# Antibody Fv design against Paenibacillus HPr

The target was the phosphocarrier protein HPr from Paenibacillus.

Target sequence: MISKQIELRNEGGLHARPATFFAETAAKFEAAVTVTFKEKQVDGKRVIGLMRLGAKQGDVVTVTADGADEAAAMDSLESFLNRIDA

Starting Fv, with heavy (HC) and light (LC) chains each numbered sequentially: VH: EVQLQQSGPGLVKPSQTLSLTCAISGDSVSSSYARWNWIRQSPSRGLEWLGRTYYNGEWYNDYAVSVKSRITINPDTSKNQFSLQLNSVTPEDTAVYYCARINLDPKNLDSEGGLDVWGQGTMVTVSS VL: QAVVTQPASVSGSPGQSITISCTGTSSVIGRYSYVSWYQQHPGKAPKLIIYENSKRPSGISYRFSGSKSGNTASLTISGLQAEDEANYYCSSIYYLVSFGGGTKVTVL

Nothing was measured in the lab, and every structure and outcome here is a computational prediction.

## HC R35F

HC R35, in CDR-H1, lay close to the like charge of HPr R52. The verdict on its replacement with phenylalanine was a large predicted benefit, and this mutant became the parent, the design on which further replacements were made.

HC F35 packed against HPr I48, so the likely explanation was that a repulsion had given way to a hydrophobic contact. Elsewhere, HC Y54 met HPr M51 and HC L109 packed on HPr R52, although HC K68 approached the positive HPr R17 and LC Y32 lost a backbone hydrogen bond to HPr R46.

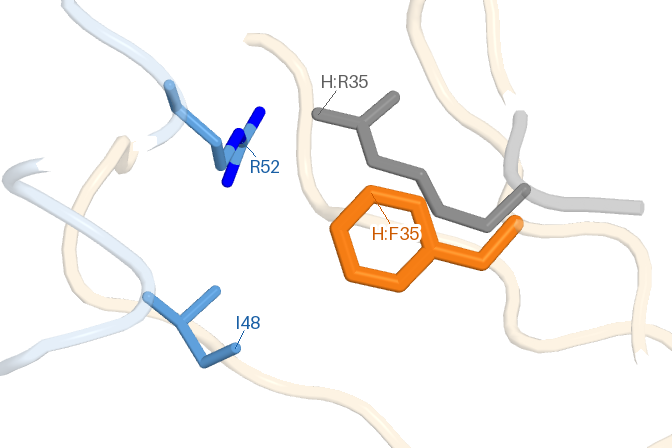
HC R35F with HPr I48 and R52, showing the old side chain in gray, the new one in orange and target residues in blue. Throughout, dashed lines are the polar contacts of just the one model drawn; the text counts only contacts that most of the models share.

## HC Y54W

HC Y54, in CDR-H2, rested on HPr M51. With tryptophan there, predicted binding was stronger than the parent's, and the replacement was carried forward.

HC W54 reached HPr H15 as well as M51, and HC K68 no longer sat near HPr R17. The broader ring may have covered this patch more fully.

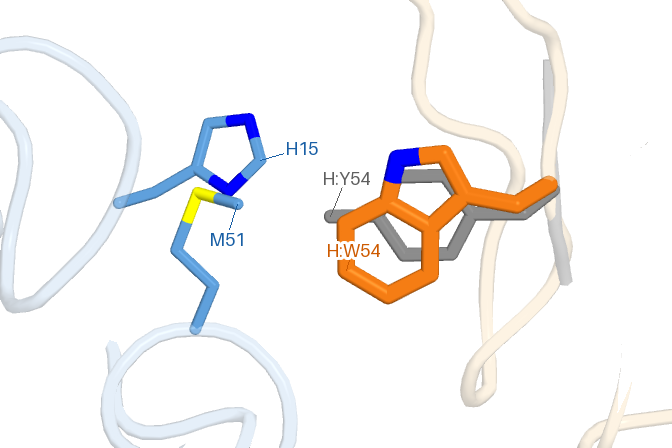
HC Y54W with HPr H15 and M51.

## HC R52S

HC R52, also in CDR-H2, only grazed HPr I48 and M51. The serine mutant showed greatly reduced binding in the prediction and was dropped.

It could not be placed reliably on HPr. The arginine's faint contacts did not explain so large a loss, though it may have supported the surrounding loops.

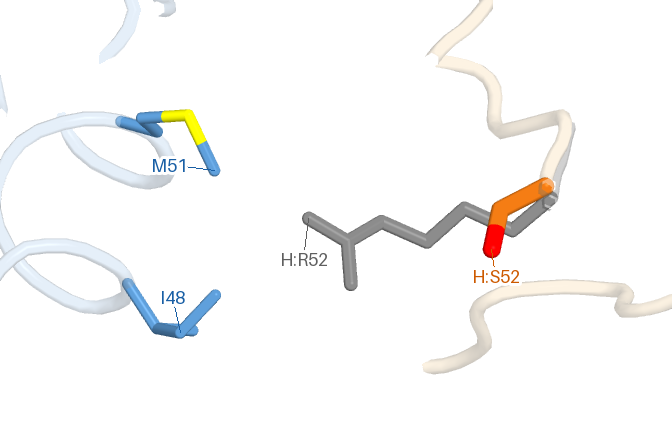
HC R52S laid onto the parent's pose, with HPr I48 and M51.

## HC E58W

HC E58, in CDR-H2, packed against HPr K56 and formed a salt bridge with it. The computed binding call for tryptophan was essentially no change, so the parent stayed.

HC W58 still lay against the lysine. Either ring packing made up for the lost salt bridge, or the charge pair had contributed little.

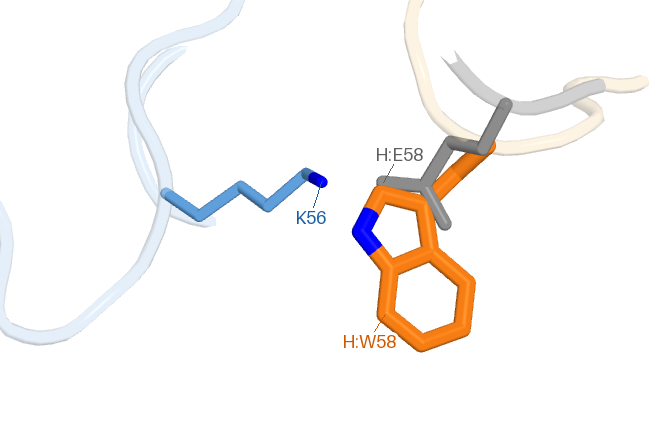
HC E58W with HPr K56.

## LC Y32L

LC Y32, in CDR-L1, packed on HPr A27, K45 and R46. Its replacement with leucine reduced predicted affinity and was not kept.

LC L32 touched HPr E24, A27 and K45 but not R46, which also lost its packing with HC D110. A flat aromatic ring probably suited the long arginine side chain better than leucine did.

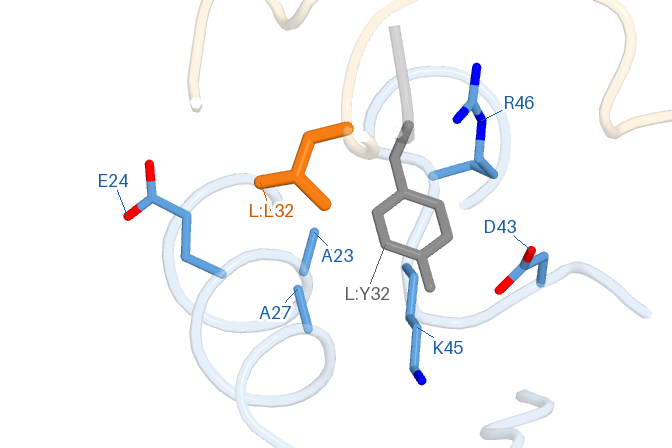
LC Y32L with HPr A23, E24, A27, D43, K45 and R46.

## HC S30N

HC S30, in CDR-H1, had no consistent contact with HPr. Asparagine there was judged inconsequential for predicted binding, and the parent was retained.

HC N30 made no lasting contact either, as might be expected of a small polar replacement outside the interface.

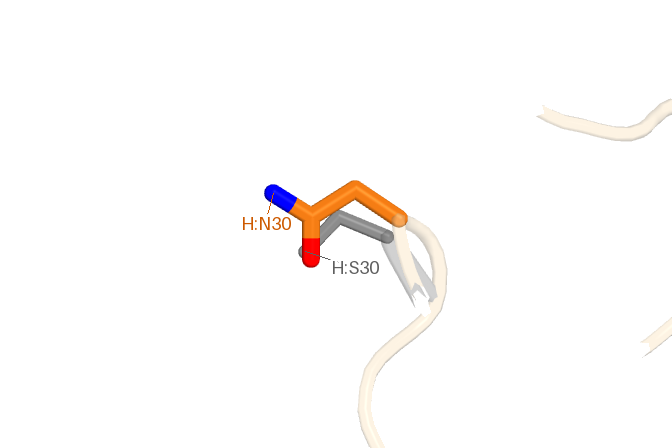
HC S30N, with no target residue near enough to be drawn.

## HC F35Y

HC F35 packed on HPr I48 in the parent. With tyrosine in its place, modelled binding was weaker, so phenylalanine stayed.

HC Y35 only brushed HPr I48 and R52. The added hydroxyl probably fitted poorly in this nonpolar spot and kept the ring from settling against the isoleucine.

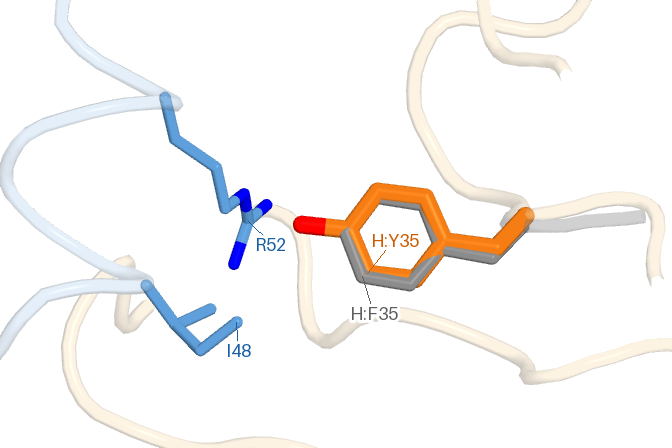
HC F35Y with HPr I48 and R52.

## LC Y34L

LC Y34, in CDR-L1, lay against HPr R46. The leucine mutant showed about the same predicted binding as the parent and was not adopted.

LC L34 scarcely reached the arginine, and HC W54 lost its packing on HPr H15. Meanwhile, HC Y60 gained a hydrogen bond to that histidine and LC Y94 packed on HPr E24. These shifts may have offset one another.

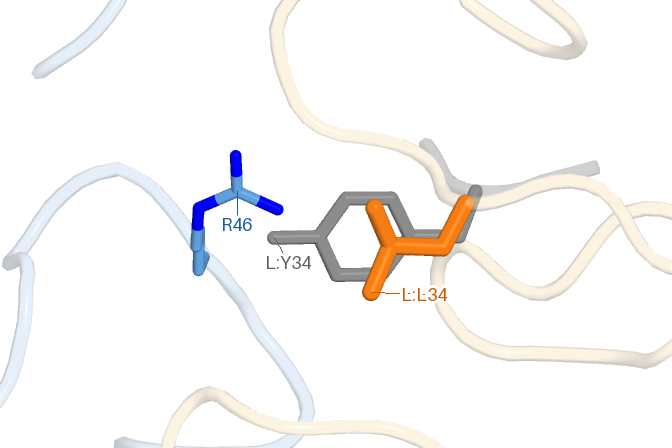
LC Y34L with HPr R46.

## HC Y33L

HC Y33, in CDR-H1, made only glancing contact with HPr R52. For leucine, the predicted call was no real change, and the parent stood.

The contact made by HC L33 was similarly faint, suggesting that the ring had added little to the interface.

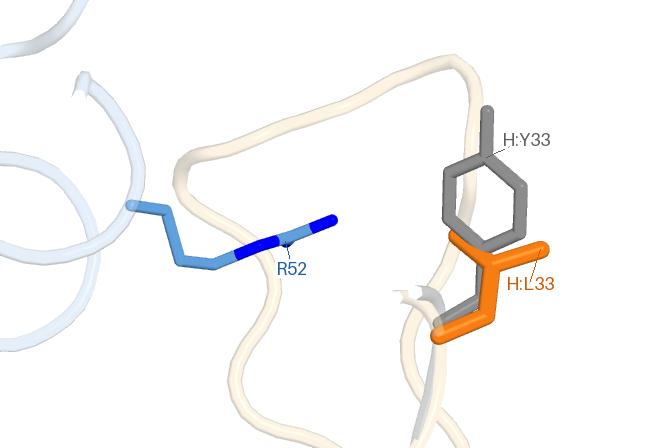
HC Y33L with HPr R52.

## LC Y32E

LC Y32, the tyrosine against HPr A27, K45 and R46, was replaced with glutamate. This sharply reduced predicted affinity, and the mutant was discarded.

LC E32 made a backbone hydrogen bond to HPr R46, but its side chain lay against the like charge of HPr D43. Packing was also lost between HC E58 and HPr K56, and between HC D110 and HPr R46. Despite the basic residues nearby, an acid seemed to add repulsion on top of the cost of losing the ring.

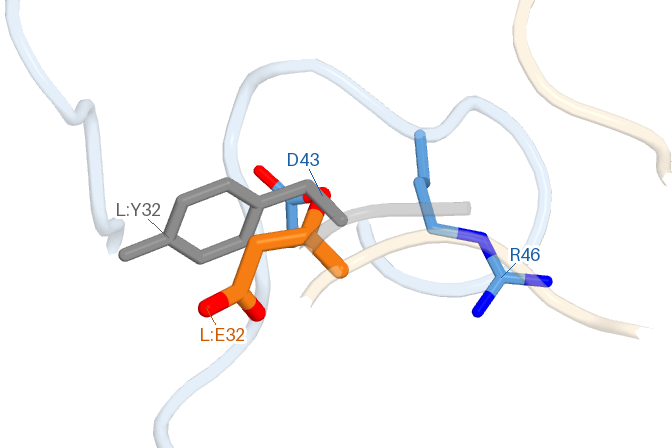
LC Y32E with HPr D43 and R46, the old binder laid onto the new pose.

## HC D105S and LC I93L

HC D105, in CDR-H3, hydrogen-bonded to HPr R52 through its backbone, while LC I93, in CDR-L3, was at the edge of contact with HPr I48. They were replaced together with serine and leucine, respectively. The verdict was a predicted benefit, and the double mutant became the parent.

HC S105 kept the backbone bond, and LC L93 packed on HPr I48. LC Y94 gained packing on HPr E24, while HC N108 lost its backbone bond to HPr R52. Closer hydrophobic contact may have helped, but neither replacement was tested alone, so neither could be given the credit.

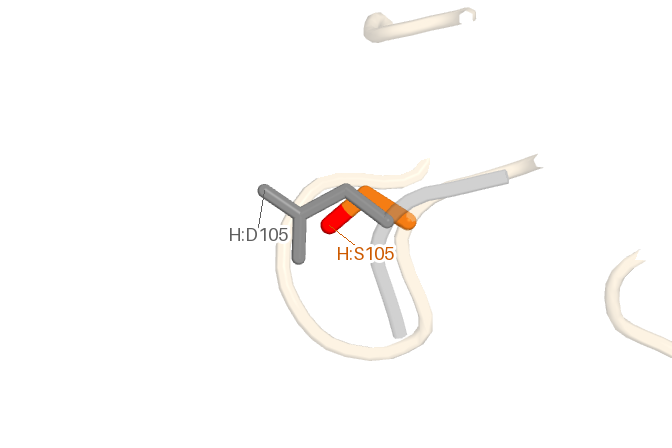
HC D105S, with no target residue near enough to be drawn.

## LC L93V

LC L93 now packed against HPr I48. With valine there, computed binding was on par with the parent's, and leucine was retained.

LC V93 still packed on the isoleucine, so a smaller aliphatic side chain appeared sufficient. HC W54 packing and the HC D62 hydrogen bond were both lost from HPr H15 without an evident penalty.

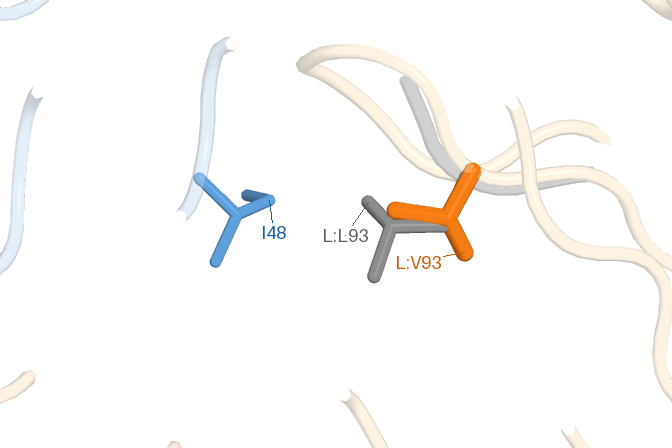
LC L93V with HPr I48.

## HC Y33P

HC Y33, with its marginal contact to HPr R52, was replaced with proline. The mutant showed essentially unchanged binding in the model and was not carried forward.

HC P33 likewise just grazed the arginine. HC W54 gained packing on HPr R52 and HC N56 a hydrogen bond to the HPr M51 backbone, with no clear benefit. As with leucine, the identity of HC residue 33 seemed to matter little.

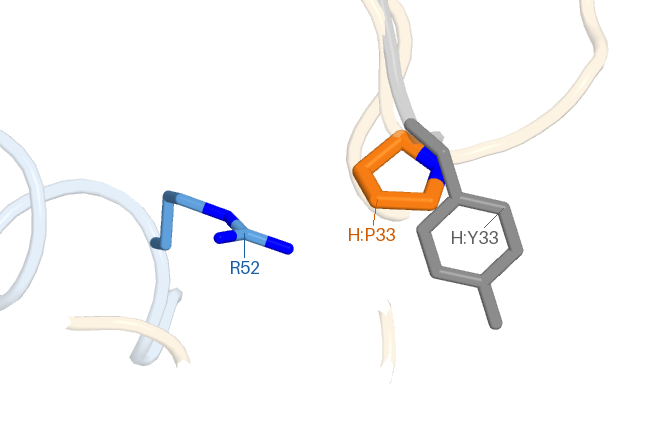
HC Y33P with HPr R52.

## HC L109I

HC L109, in CDR-H3, packed among HPr K40, V42, R52 and L53. The predicted call for isoleucine was a loss of binding, so the parent was kept.

HC I109 held on to HPr V42, R52 and L53 and made a backbone hydrogen bond to R52, but it no longer packed on K40. HC D62 also lost its bond to HPr H15. Branching closer to the backbone probably gave a poorer fit, even with the same size and similar hydrophobicity.

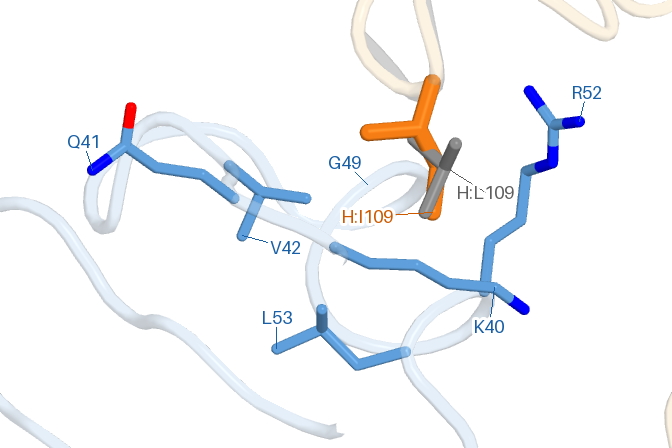
HC L109I with HPr K40, Q41, V42, G49, R52 and L53.

## LC Y95F

LC Y95, in CDR-L3, sat against HPr A16, V47 and M51. Its replacement with phenylalanine was about neutral for predicted affinity, and tyrosine stayed.

LC F95 packed on the same residues, suggesting that the ring did the work and the hydroxyl was dispensable.

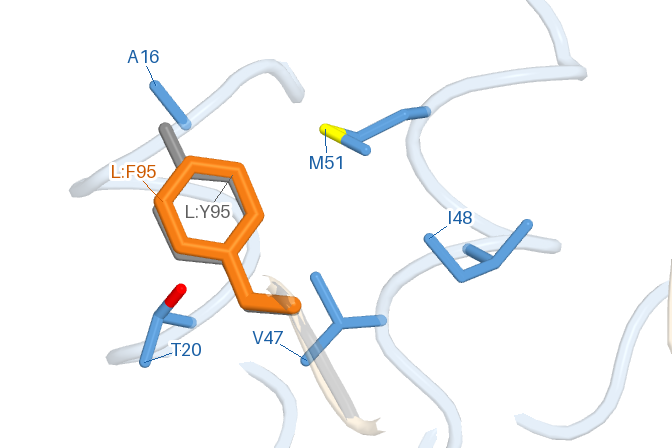
LC Y95F with HPr A16, T20, V47, I48 and M51.

## HC F35Y and LC Y32S

HC F35 packed on HPr I48, and LC Y32 on HPr A27, K45 and R46. They were replaced together with tyrosine and serine, respectively. The pair was judged strongly detrimental to predicted binding and was dropped.

HC Y35 only skimmed HPr M51 and R52, and LC S32 hardly reached HPr K45, R46 or V47. Other contacts went too: HC E58 with HPr K56, HC D62 with HPr H15, and LC L93 with HPr I48. HC F35Y had been unfavorable alone in an earlier parent, and losing the LC ring probably added to the cost, though serine was not tested separately.

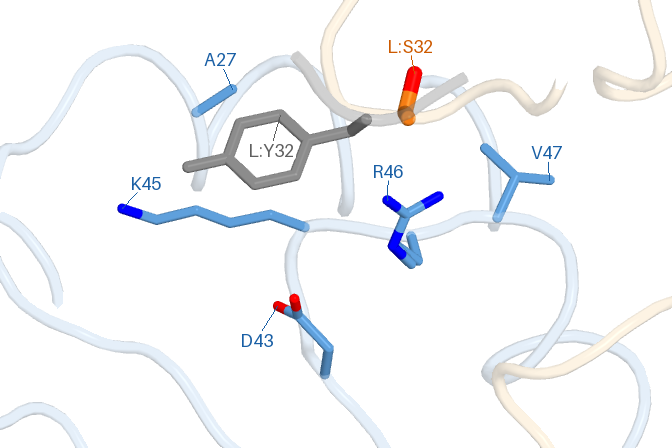
LC Y32S with HPr A27, D43, K45, R46 and V47.

## Resulting design

The best design carried HC R35F, HC Y54W, HC D105S and LC I93L. Its predicted binding was far better than that of the starting Fv, and its interface was modelled with confidence.

Final sequence: VH: EVQLQQSGPGLVKPSQTLSLTCAISGDSVSSSYAFWNWIRQSPSRGLEWLGRTWYNGEWYNDYAVSVKSRITINPDTSKNQFSLQLNSVTPEDTAVYYCARINLSPKNLDSEGGLDVWGQGTMVTVSS VL: QAVVTQPASVSGSPGQSITISCTGTSSVIGRYSYVSWYQQHPGKAPKLIIYENSKRPSGISYRFSGSKSGNTASLTISGLQAEDEANYYCSSLYYLVSFGGGTKVTVL

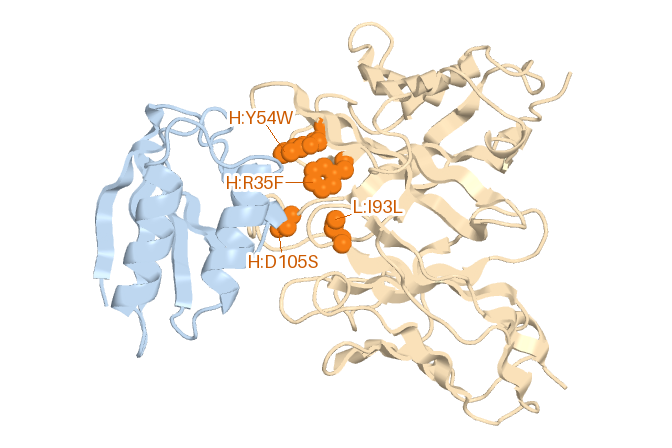
The final complex, with HPr in pale blue, the Fv in pale orange and the side chains that differ from the start as orange spheres.

## What HPr wanted from a binder

The predictions favored hydrophobic cover over HPr V47, I48 and M51. That meant phenylalanine at HC 35, tryptophan at HC 54, leucine or valine at LC 93, and tyrosine or phenylalanine at LC 95. On either side, they favored tyrosine at LC 32 against HPr A27, K45 and R46, and leucine at HC 109 among HPr K40, V42, R52 and L53. Arginine at HC 52 was worth keeping despite its slight direct contact.

The final model also had hydrogen bonds from HC N56 and the HC S105 backbone to HPr R52, from HC D110 to the HPr D43 backbone, and from HC D62 to HPr H15, though none was tested in isolation. HC 30, HC 33, HC 58 and LC 34 tolerated the replacements tried.

The predictions argued against like charges at the interface, whether arginine at HC 35 near HPr R52 or glutamate at LC 32 near HPr D43. They also disfavored losing the ring at LC 32, serine at HC 52, and two seemingly conservative replacements: tyrosine at HC 35 and isoleucine at HC 109.